Substitutions in a nanobody designed against a Bradyrhizobium DUF6894 protein

The target was a DUF6894 domain-containing protein from Bradyrhizobium.

Target sequence: MGMPRYFFDLHDDLGLTIDDAGEDLPNLAAARGAALRALAEAIRTKSEIRAEMGPMSVIVRTQIARVLTVSASIEISMTS

Starting nanobody, numbered sequentially along the chain: QVQLVETGGGLVQPGGSLRLSCTASGFTFSYFAMNWVRQAPGKGLEWLSLIAYDEDSTSYADSVKGRFTISRDNAKNTLYLQMNSLQPDDTAVYFCARIGFGYVNRRFVLKYHWGQGTQVTVSS

A model of the two together, with the target as the first chain:
Amino acid sequence: MGMPRYFFDLHDDLGLTIDDAGEDLPNLAAARGAALRALAEAIRTKSEIRAEMGPMSVIVRTQIARVLTVSASIEISMTS
Amino acid sequence: QVQLVETGGGLVQPGGSLRLSCTASGFTFSYFAMNWVRQAPGKGLEWLSLIAYDEDSTSYADSVKGRFTISRDNAKNTLYLQMNSLQPDDTAVYFCARIGFGYVNRRFVLKYHWGQGTQVTVSS
């Protein structure tokens, strides 16, 4: 009767990052929030090494299934 | 633990070609995307190319697209960069890199593992 365990994988143009450990969170809404914050941090961190970014996705899994995906892409346009 | 060793650099004339190699150890090579980056004199690091662990997914910076080809041989734990139509602006130290995210303390953190680099000089 413990909290569900969620796993957070990142897919982007740098590769696939698999979360082998997971994290116990009370529900899917908590997992969605964690995934969104993780995606935002990934974007921030990647901006330090690349100007261009392809699509990035955080895939949330339980032990038996994918349960949601959050995705982002960034377009950069030069104005001068 | 993670070790990356680049070879194949040297002096080449404009328009020439070189093939760089990178031998990996200390991790399961076939599970990770691999990258080439370079650093020209007095410049920052420039990402050049990535090859995904799923074999045929590749991407390239616009500056090298069409001239450089990344490939890998997972049986030999080796990453390659074929460089054609080299120009003086390609002069740099070239690094093999495992650049990718790890998941640590609820955050995706960008992890960098570099080789020692190999010098490529394009000059007549």
């Amino acid at each position: 009767m413990g909290m569900p365990r969620y796993f957070f994988d990142l897919h982007d143009d740098l590769g696939l990052t698999i979360d082998d450990a997971g994290e116990d969170l009370p529900n899917l809404a908590a997992a969605r929030g964690a995934a969104l914050r993780a995606l935002a941090e990934a974007i921030r961190t990647k901006s330090e090494i690349r100007a261009e970014m392809g699509p990035m996705s955080v895939i949330v899994r339980t032990q038996i299934a994918r349960v949601l995906t959050v995705s982002a892409s960034i377009e950069i346009s030069m104005t001068s | 633990q993670v070790q990356l060793v680049e070879t194949g650099g040297g002096l080449v004339q404009p328009g020439g070609s070189l093939r760089l190699s990178c031998t990996a150890s200390g991790f399961t090579f076939s599970y990770f995307a691999m990258n080439w980056v370079r650093q020209a004199p007095g410049k920052g690091l420039e990402w050049l190319s990535l090859i995904a662990y799923d074999e045929d997914s590749t991407s390239y910076a616009d500056s090298v697209k069409g001239r450089f080809t990344i490939s890998r041989d997972n049986a030999k734990n080796t990453l390659y960069l074929q460089m054609n139509s080299l120009q003086p602006d390609d002069t740099a130290v070239y690094f093999c890199a495992r650049i990718g995210f790890g998941y640590v303390n609820r955050r995706f953190v960008l992890k960098y593992h570099w080789g020692q680099g190999t010098q490529v000089t394009v000059s007549s």

All structures and binding effects described here were computed rather than measured.

The Y103F substitution removed the hydroxyl group from Tyr103 in the binder's CDR3. The starting design, which served as the parent, could not be placed reliably on the target, so none of its residues had assignable contacts. This variant was expected to bind more weakly than the parent. Its placement was also uncertain, but the result may reflect a preference for a polar group at the tip of this side chain.

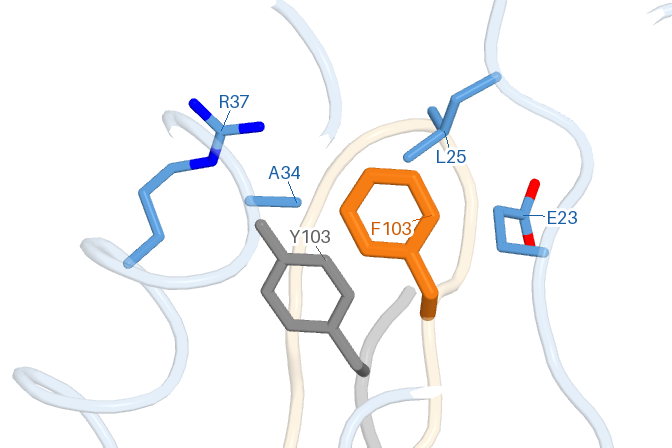
Y103F near target Glu23, Leu25, Ala34 and Arg37, with the parent overlaid on the variant's pose, the old side chain in gray, the new one in orange and target residues in blue. Here and below, any dashes link polar atoms that lie close in one sampled model; only those that persist from model to model count as bonds in the text.

I99P replaced Ile99, near the start of the binder's CDR3, with proline. Predicted binding by this variant trailed that of the parent. No dependable complex emerged, although proline restricts the backbone and lacks an amide hydrogen, and so could have distorted the base of the loop.

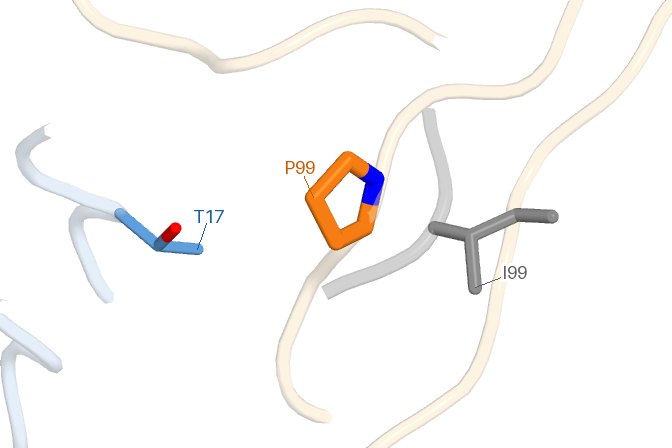
I99P near target Thr17, with the parent overlaid on the variant's pose.

F101I exchanged the aromatic ring of binder Phe101, in CDR3, for a smaller, branched side chain. After this substitution, the computed affinity for the target was lower. The binding mode remained unresolved, but because both residues are nonpolar, hydrophobicity alone seemed insufficient at this position.

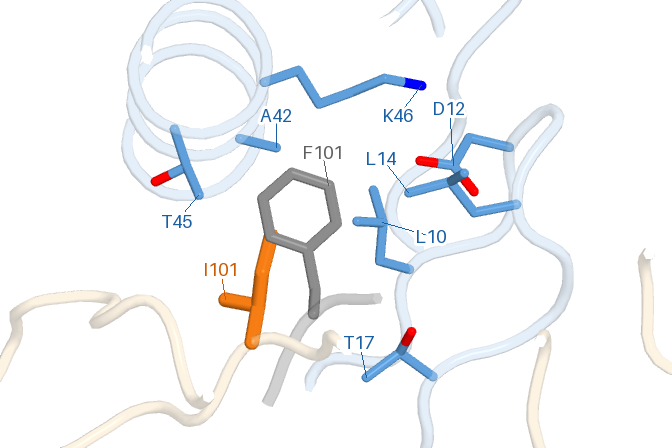
F101I with target Leu10, Leu14, Thr17, Ala42, Thr45 and Lys46.

F108E put a carboxylate in place of the ring of Phe108 in the binder's CDR3. The substitution was predicted to weaken binding. Glu108 had no identifiable partners. If this position is buried on binding, glutamate would be expected to supply less nonpolar surface and be costly to strip of water.

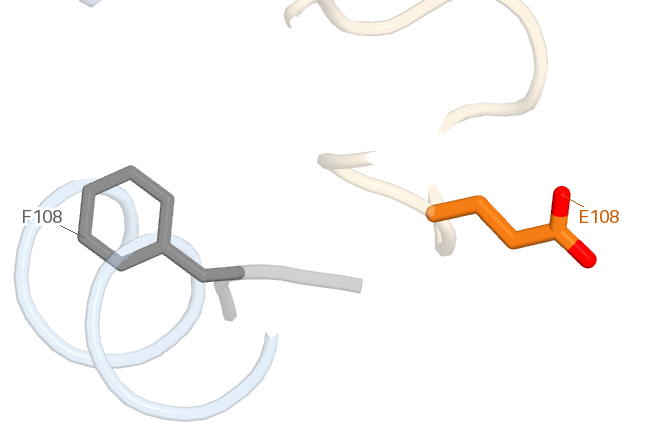
F108E, with the parent overlaid on the variant's pose and no target residue close enough to draw.

R106Y replaced the positively charged Arg106 of the binder's CDR3 with a neutral aromatic residue. With this change, modelled binding was poorer than the parent's. The variant had no well-defined orientation on the target, leaving it unclear whether charge, shape or flexibility mattered.

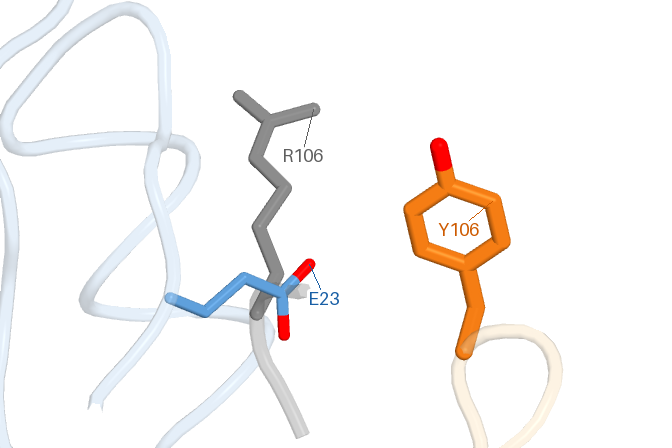
R106Y near target Glu23, with the parent overlaid on the variant's pose.

R106G removed the same binder side chain altogether. This was predicted to leave the nanobody less able to bind the target. No contacts could be assigned, but glycine offers no side chain for packing and may also have loosened CDR3.

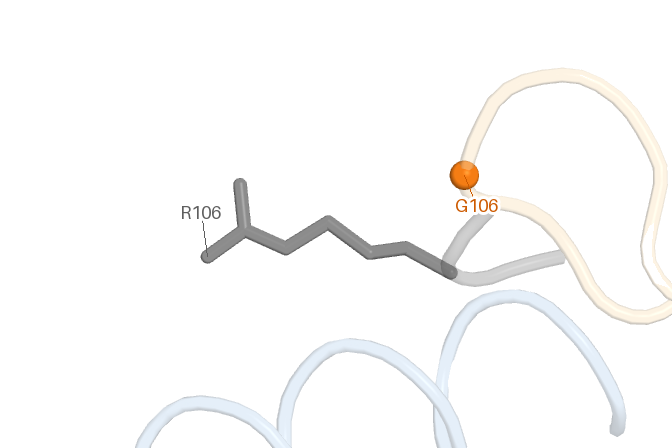
R106G, with the parent overlaid on the variant's pose and no target residue within drawing range.

Y53P introduced proline in place of Tyr53 in the binder's CDR2. Binding was expected to be on par with the parent's, and the substitution was not retained. As neither molecule had a settled position on the target, the tie said little about what tyrosine might contribute to a formed interface.

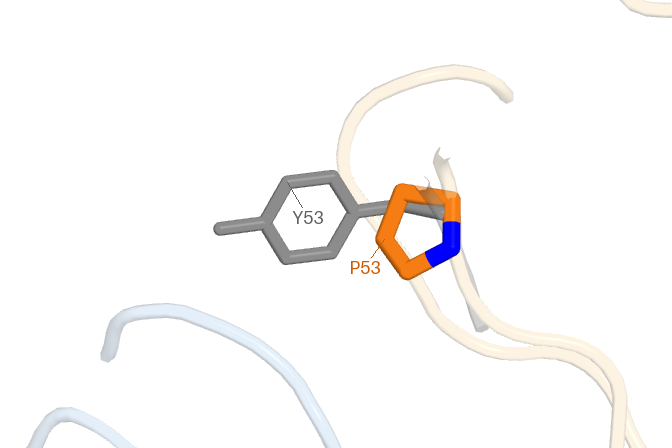
Y53P, with the parent overlaid on the variant's pose and no target residue near enough to show.

R107H replaced binder Arg107, in CDR3, with the shorter and mostly uncharged histidine. Computed binding fell below that of the parent. The complex was again too uncertain to interpret, although the loss of arginine's reach or charge was a plausible cause.

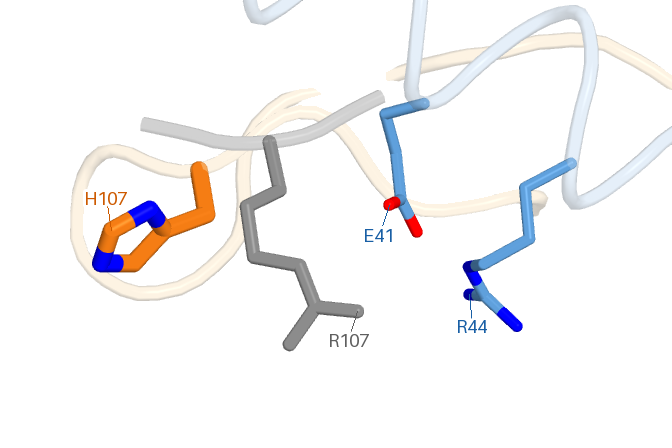
R107H with target Glu41 and Arg44.

A33T added a hydroxyl and a methyl group to Ala33 in the binder's CDR1, which likewise had no assignable contacts. After this substitution, the predicted affinity was higher, and the variant became the parent. The nanobody now adopted a defined position on the target. Thr33 formed a hydrogen bond to the backbone of target Asp13 and lay against target Leu14, with which it also shared a backbone-to-backbone hydrogen bond. Threonine probably suited this target loop because one small side chain could offer both a polar group and a nonpolar surface.

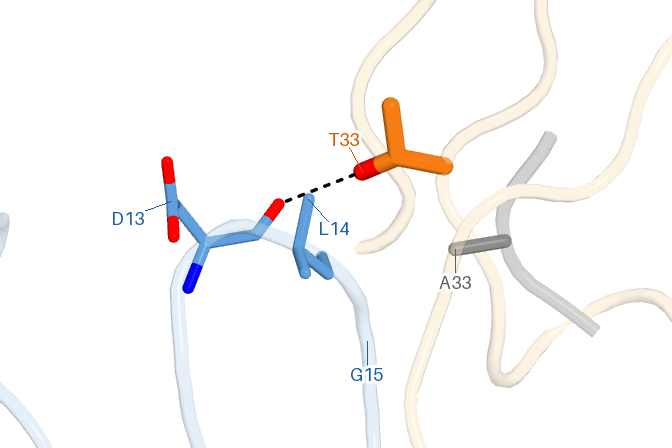
A33T with target Asp13, Leu14 and Gly15.

A52R placed a long, basic side chain in the binder's CDR2, where Ala52 made no consistent contact with the target. The substitution was predicted to strengthen binding and was carried forward with A33T. Arg52 rested against target Asp13, in the loop already engaged by binder Thr33. Its length probably let it span a gap that alanine could not. A positive charge may also have been favorable near target Asp12 and Asp13, although no salt bridge was modelled.

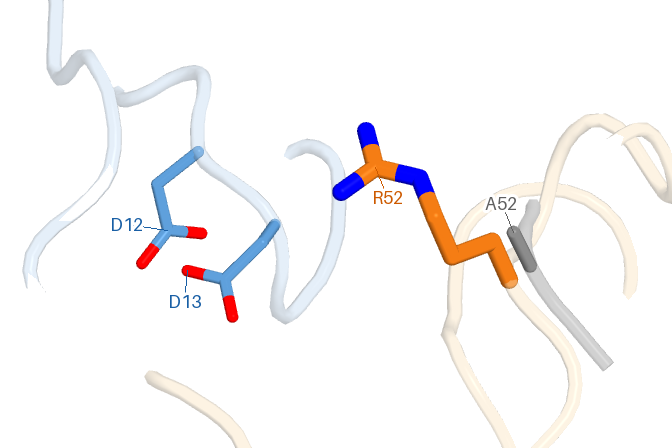
A52R with target Asp12 and Asp13.

Y31V put valine in place of Tyr31 in the binder's CDR1. The tyrosine lay against target Leu16 and Ile18, and its backbone was hydrogen-bonded to that of Leu16. With valine, predicted binding was poorer than the parent's. Val31 preserved the hydrogen bond and the packing with Leu16 but no longer reached Ile18. Backbone pairing with this target strand therefore appeared to be only part of the position's role, with a large side chain needed to cover both nonpolar residues.

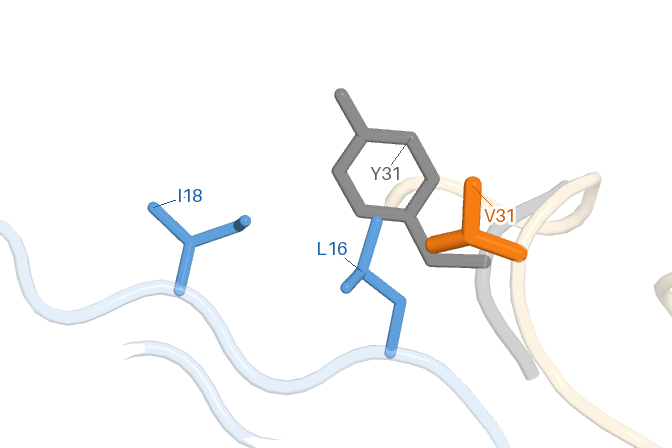
Y31V with target Leu16 and Ile18.

I99L moved the branch point of binder Ile99, a CDR3 residue that only grazed target Leu14. The variant was predicted to be far less able to bind than the parent, and it could no longer be placed reliably. So marginal a contact did not explain so large a loss. Together with the proline result, it suggested that isoleucine, which branches close to the backbone, helped to hold CDR3 in shape.

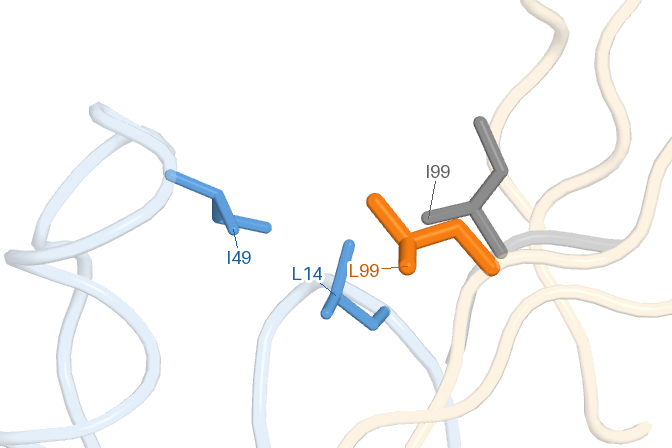
I99L with target Leu14 and Ile49.

F101W enlarged the ring of binder Phe101. In the parent, this CDR3 residue sat between target Leu10, Asp12, Leu14, Thr17 and Met56, from the strands and an adjoining loop, and target Ala42, Thr45 and Lys46, from the helix. Its backbone also formed a hydrogen bond to Thr17. The variant was expected to bind much more weakly than the parent, and it lacked a defined binding mode. Tryptophan was probably too bulky for this pocket. Since isoleucine had also fared worse in the starting design, the site appeared to favor both the size and the flat shape of phenylalanine.

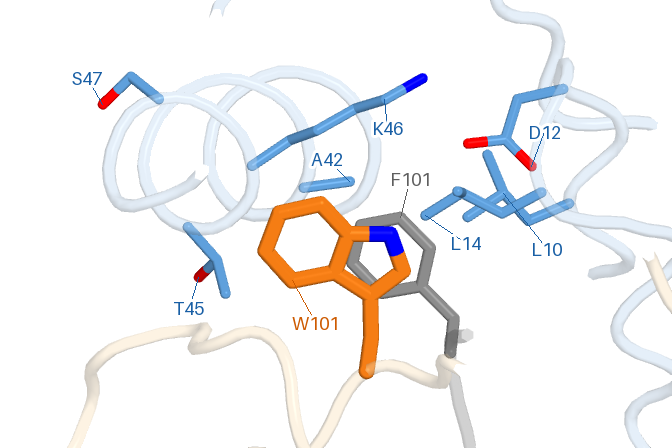
F101W overlaid on the parent's pose, with target Leu10, Asp12, Leu14, Ala42, Thr45 and Lys46.

R106H introduced histidine at binder Arg106, which in the current parent lay against Glu23 in a target loop and formed a salt bridge with it. Predicted binding resembled that of the parent, and arginine was kept. His106 still touched Glu23 but made no salt bridge, which suggested that the ion pair itself contributed little. Tyrosine and glycine had both been unfavorable, albeit in the starting design, so the position may call for a polar side chain that fits comfortably against the glutamate.

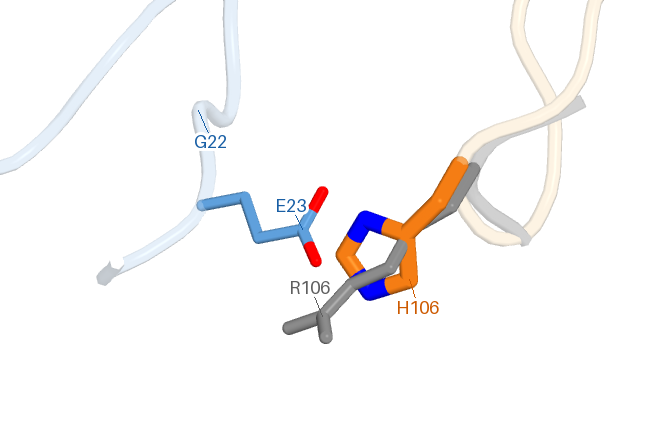
R106H with target Gly22 and Glu23.

Y103R replaced Tyr103 of the binder's CDR3, which rested on Asp19 in a target loop, with arginine. After this substitution, the computed affinity was much higher, and A33T+A52R+Y103R became the parent. Arg103 kept the packing with Asp19, formed a salt bridge with it and also reached Phe8 on a target strand. Elsewhere, binder Leu110 lost its contact with target Thr45. The gain probably arose from pairing the aspartate with an opposite charge on a side chain long enough to meet the nearby ring. This reading also fitted the weaker prediction for Y103F, which offered the aspartate no polar group.

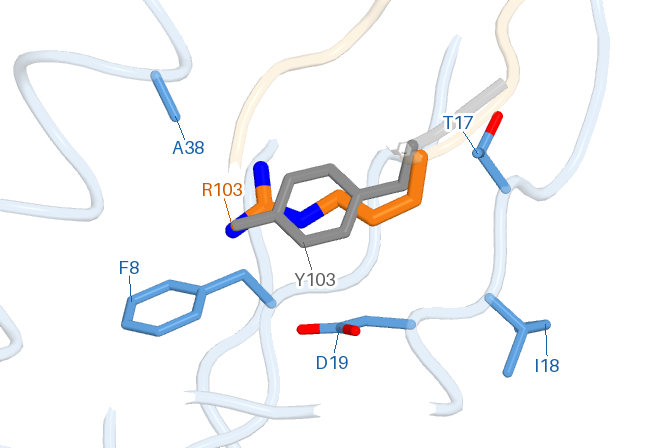
Y103R with target Phe8, Thr17, Ile18, Asp19 and Ala38.

F32W enlarged the ring of Phe32 in the binder's CDR1, which made only glancing contact with target Leu14, Gly15 and Leu16. The substitution was predicted to strengthen binding and was added to the parent. Trp32 lay along the target strand at Gly15, Leu16 and Thr17. Elsewhere, binder Tyr53 gained a contact with target Asp13, binder Leu110 regained target Thr45, and binder Phe101 lost its contact with target Asp12. The broader indole probably filled space that phenylalanine had left open, aided by the absence of a side chain on Gly15. In contrast to position 101, this position appeared to have room for tryptophan.

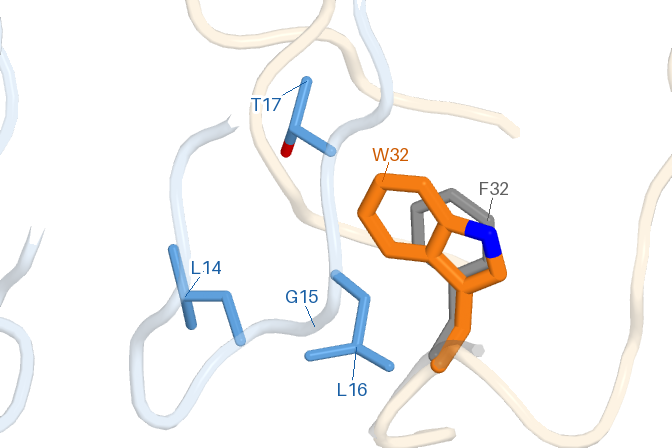
F32W with target Leu14, Gly15, Leu16 and Thr17.

Y53N exchanged binder Tyr53 for a small amide. This CDR2 tyrosine formed a hydrogen bond to the backbone of target Asp12 and covered target Asp13, Leu14, Gly15 and Leu16. With asparagine, modelled binding was far poorer, and no reliable complex was obtained. Asparagine can form hydrogen bonds, but it probably lacked the reach and surface to cover this turn of the target. Proline may have been tolerated here earlier because the starting design had no well-formed interface to lose.

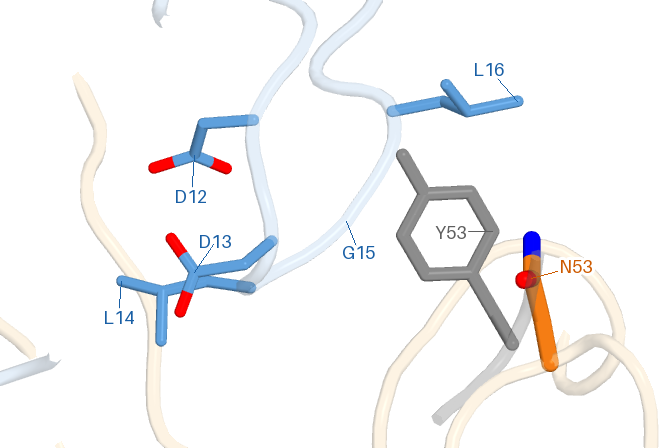
Y53N overlaid on the parent's pose, with target Asp12, Asp13, Leu14, Gly15 and Leu16.

I99E placed a negative charge at binder Ile99, which still only brushed target Leu14. The substitution was predicted to leave the nanobody less able to bind and was not retained. Glu99 formed a salt bridge with target Arg50, but binder Trp32 lost its packing with target Leu16, and binder Arg103 lost its packing with target Phe8. The new ion pair apparently did not compensate for a poorer fit elsewhere. As with proline and leucine, the outcome was consistent with Ile99 supporting the arrangement of the binding loops.

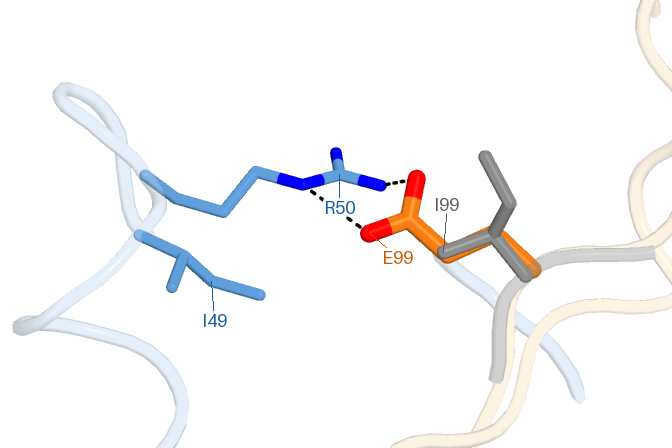
I99E with target Ile49 and Arg50.

The best design overall was F32W+A33T+A52R+Y103R, which had a confidently modelled interface and was predicted to bind far better than the starting nanobody.

Its sequence was: QVQLVETGGGLVQPGGSLRLSCTASGFTFSYWTMNWVRQAPGKGLEWLSLIRYDEDSTSYADSVKGRFTISRDNAKNTLYLQMNSLQPDDTAVYFCARIGFGRVNRRFVLKYHWGQGTQVTVSS

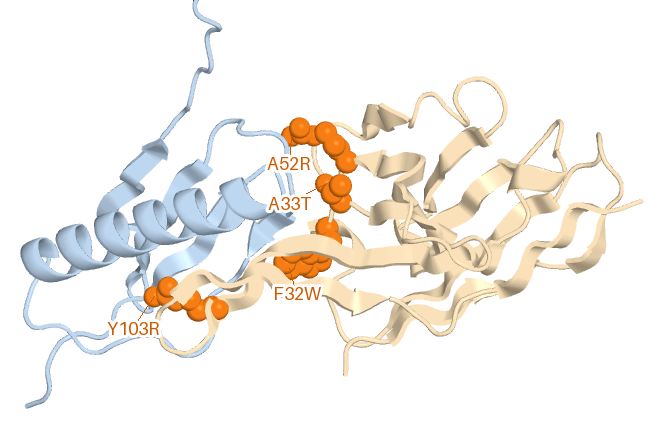
The whole final complex, with the target in pale blue, the binder in pale orange and the side chains of F32W+A33T+A52R+Y103R as orange spheres.

Taken together, the predictions favored a binder whose CDR3 placed nonpolar side chains between the target's strands and helix. Binder Phe101 occupied the pocket there, binder Phe108 lay against target Phe8, Asp9, Leu10, Thr17, Ala38 and Ala42, and binder Leu110 met target Thr45 and Ile49. Around this core, basic residues suited the target's acidic groups, with binder Arg103, Arg106 and Arg107 forming salt bridges to target Asp19, Glu23 and Glu41, respectively. These contacts offered a likely explanation for the losses predicted with F108E and R107H, although histidine served about as well as arginine at position 106.

Along target Asp12 to Ile18, the predictions favored large aromatic residues at binder positions 31, 32 and 53, a small hydrogen-bonding threonine at 33 and a long arginine at 52. They also favored keeping binder Ile99 despite its slight contact with the target. They argued against valine at binder position 31 or asparagine at 53, a smaller or larger residue at 101, a purely nonpolar ring at 103, tyrosine or glycine at 106, histidine at 107 and a negative charge at 99 or 108.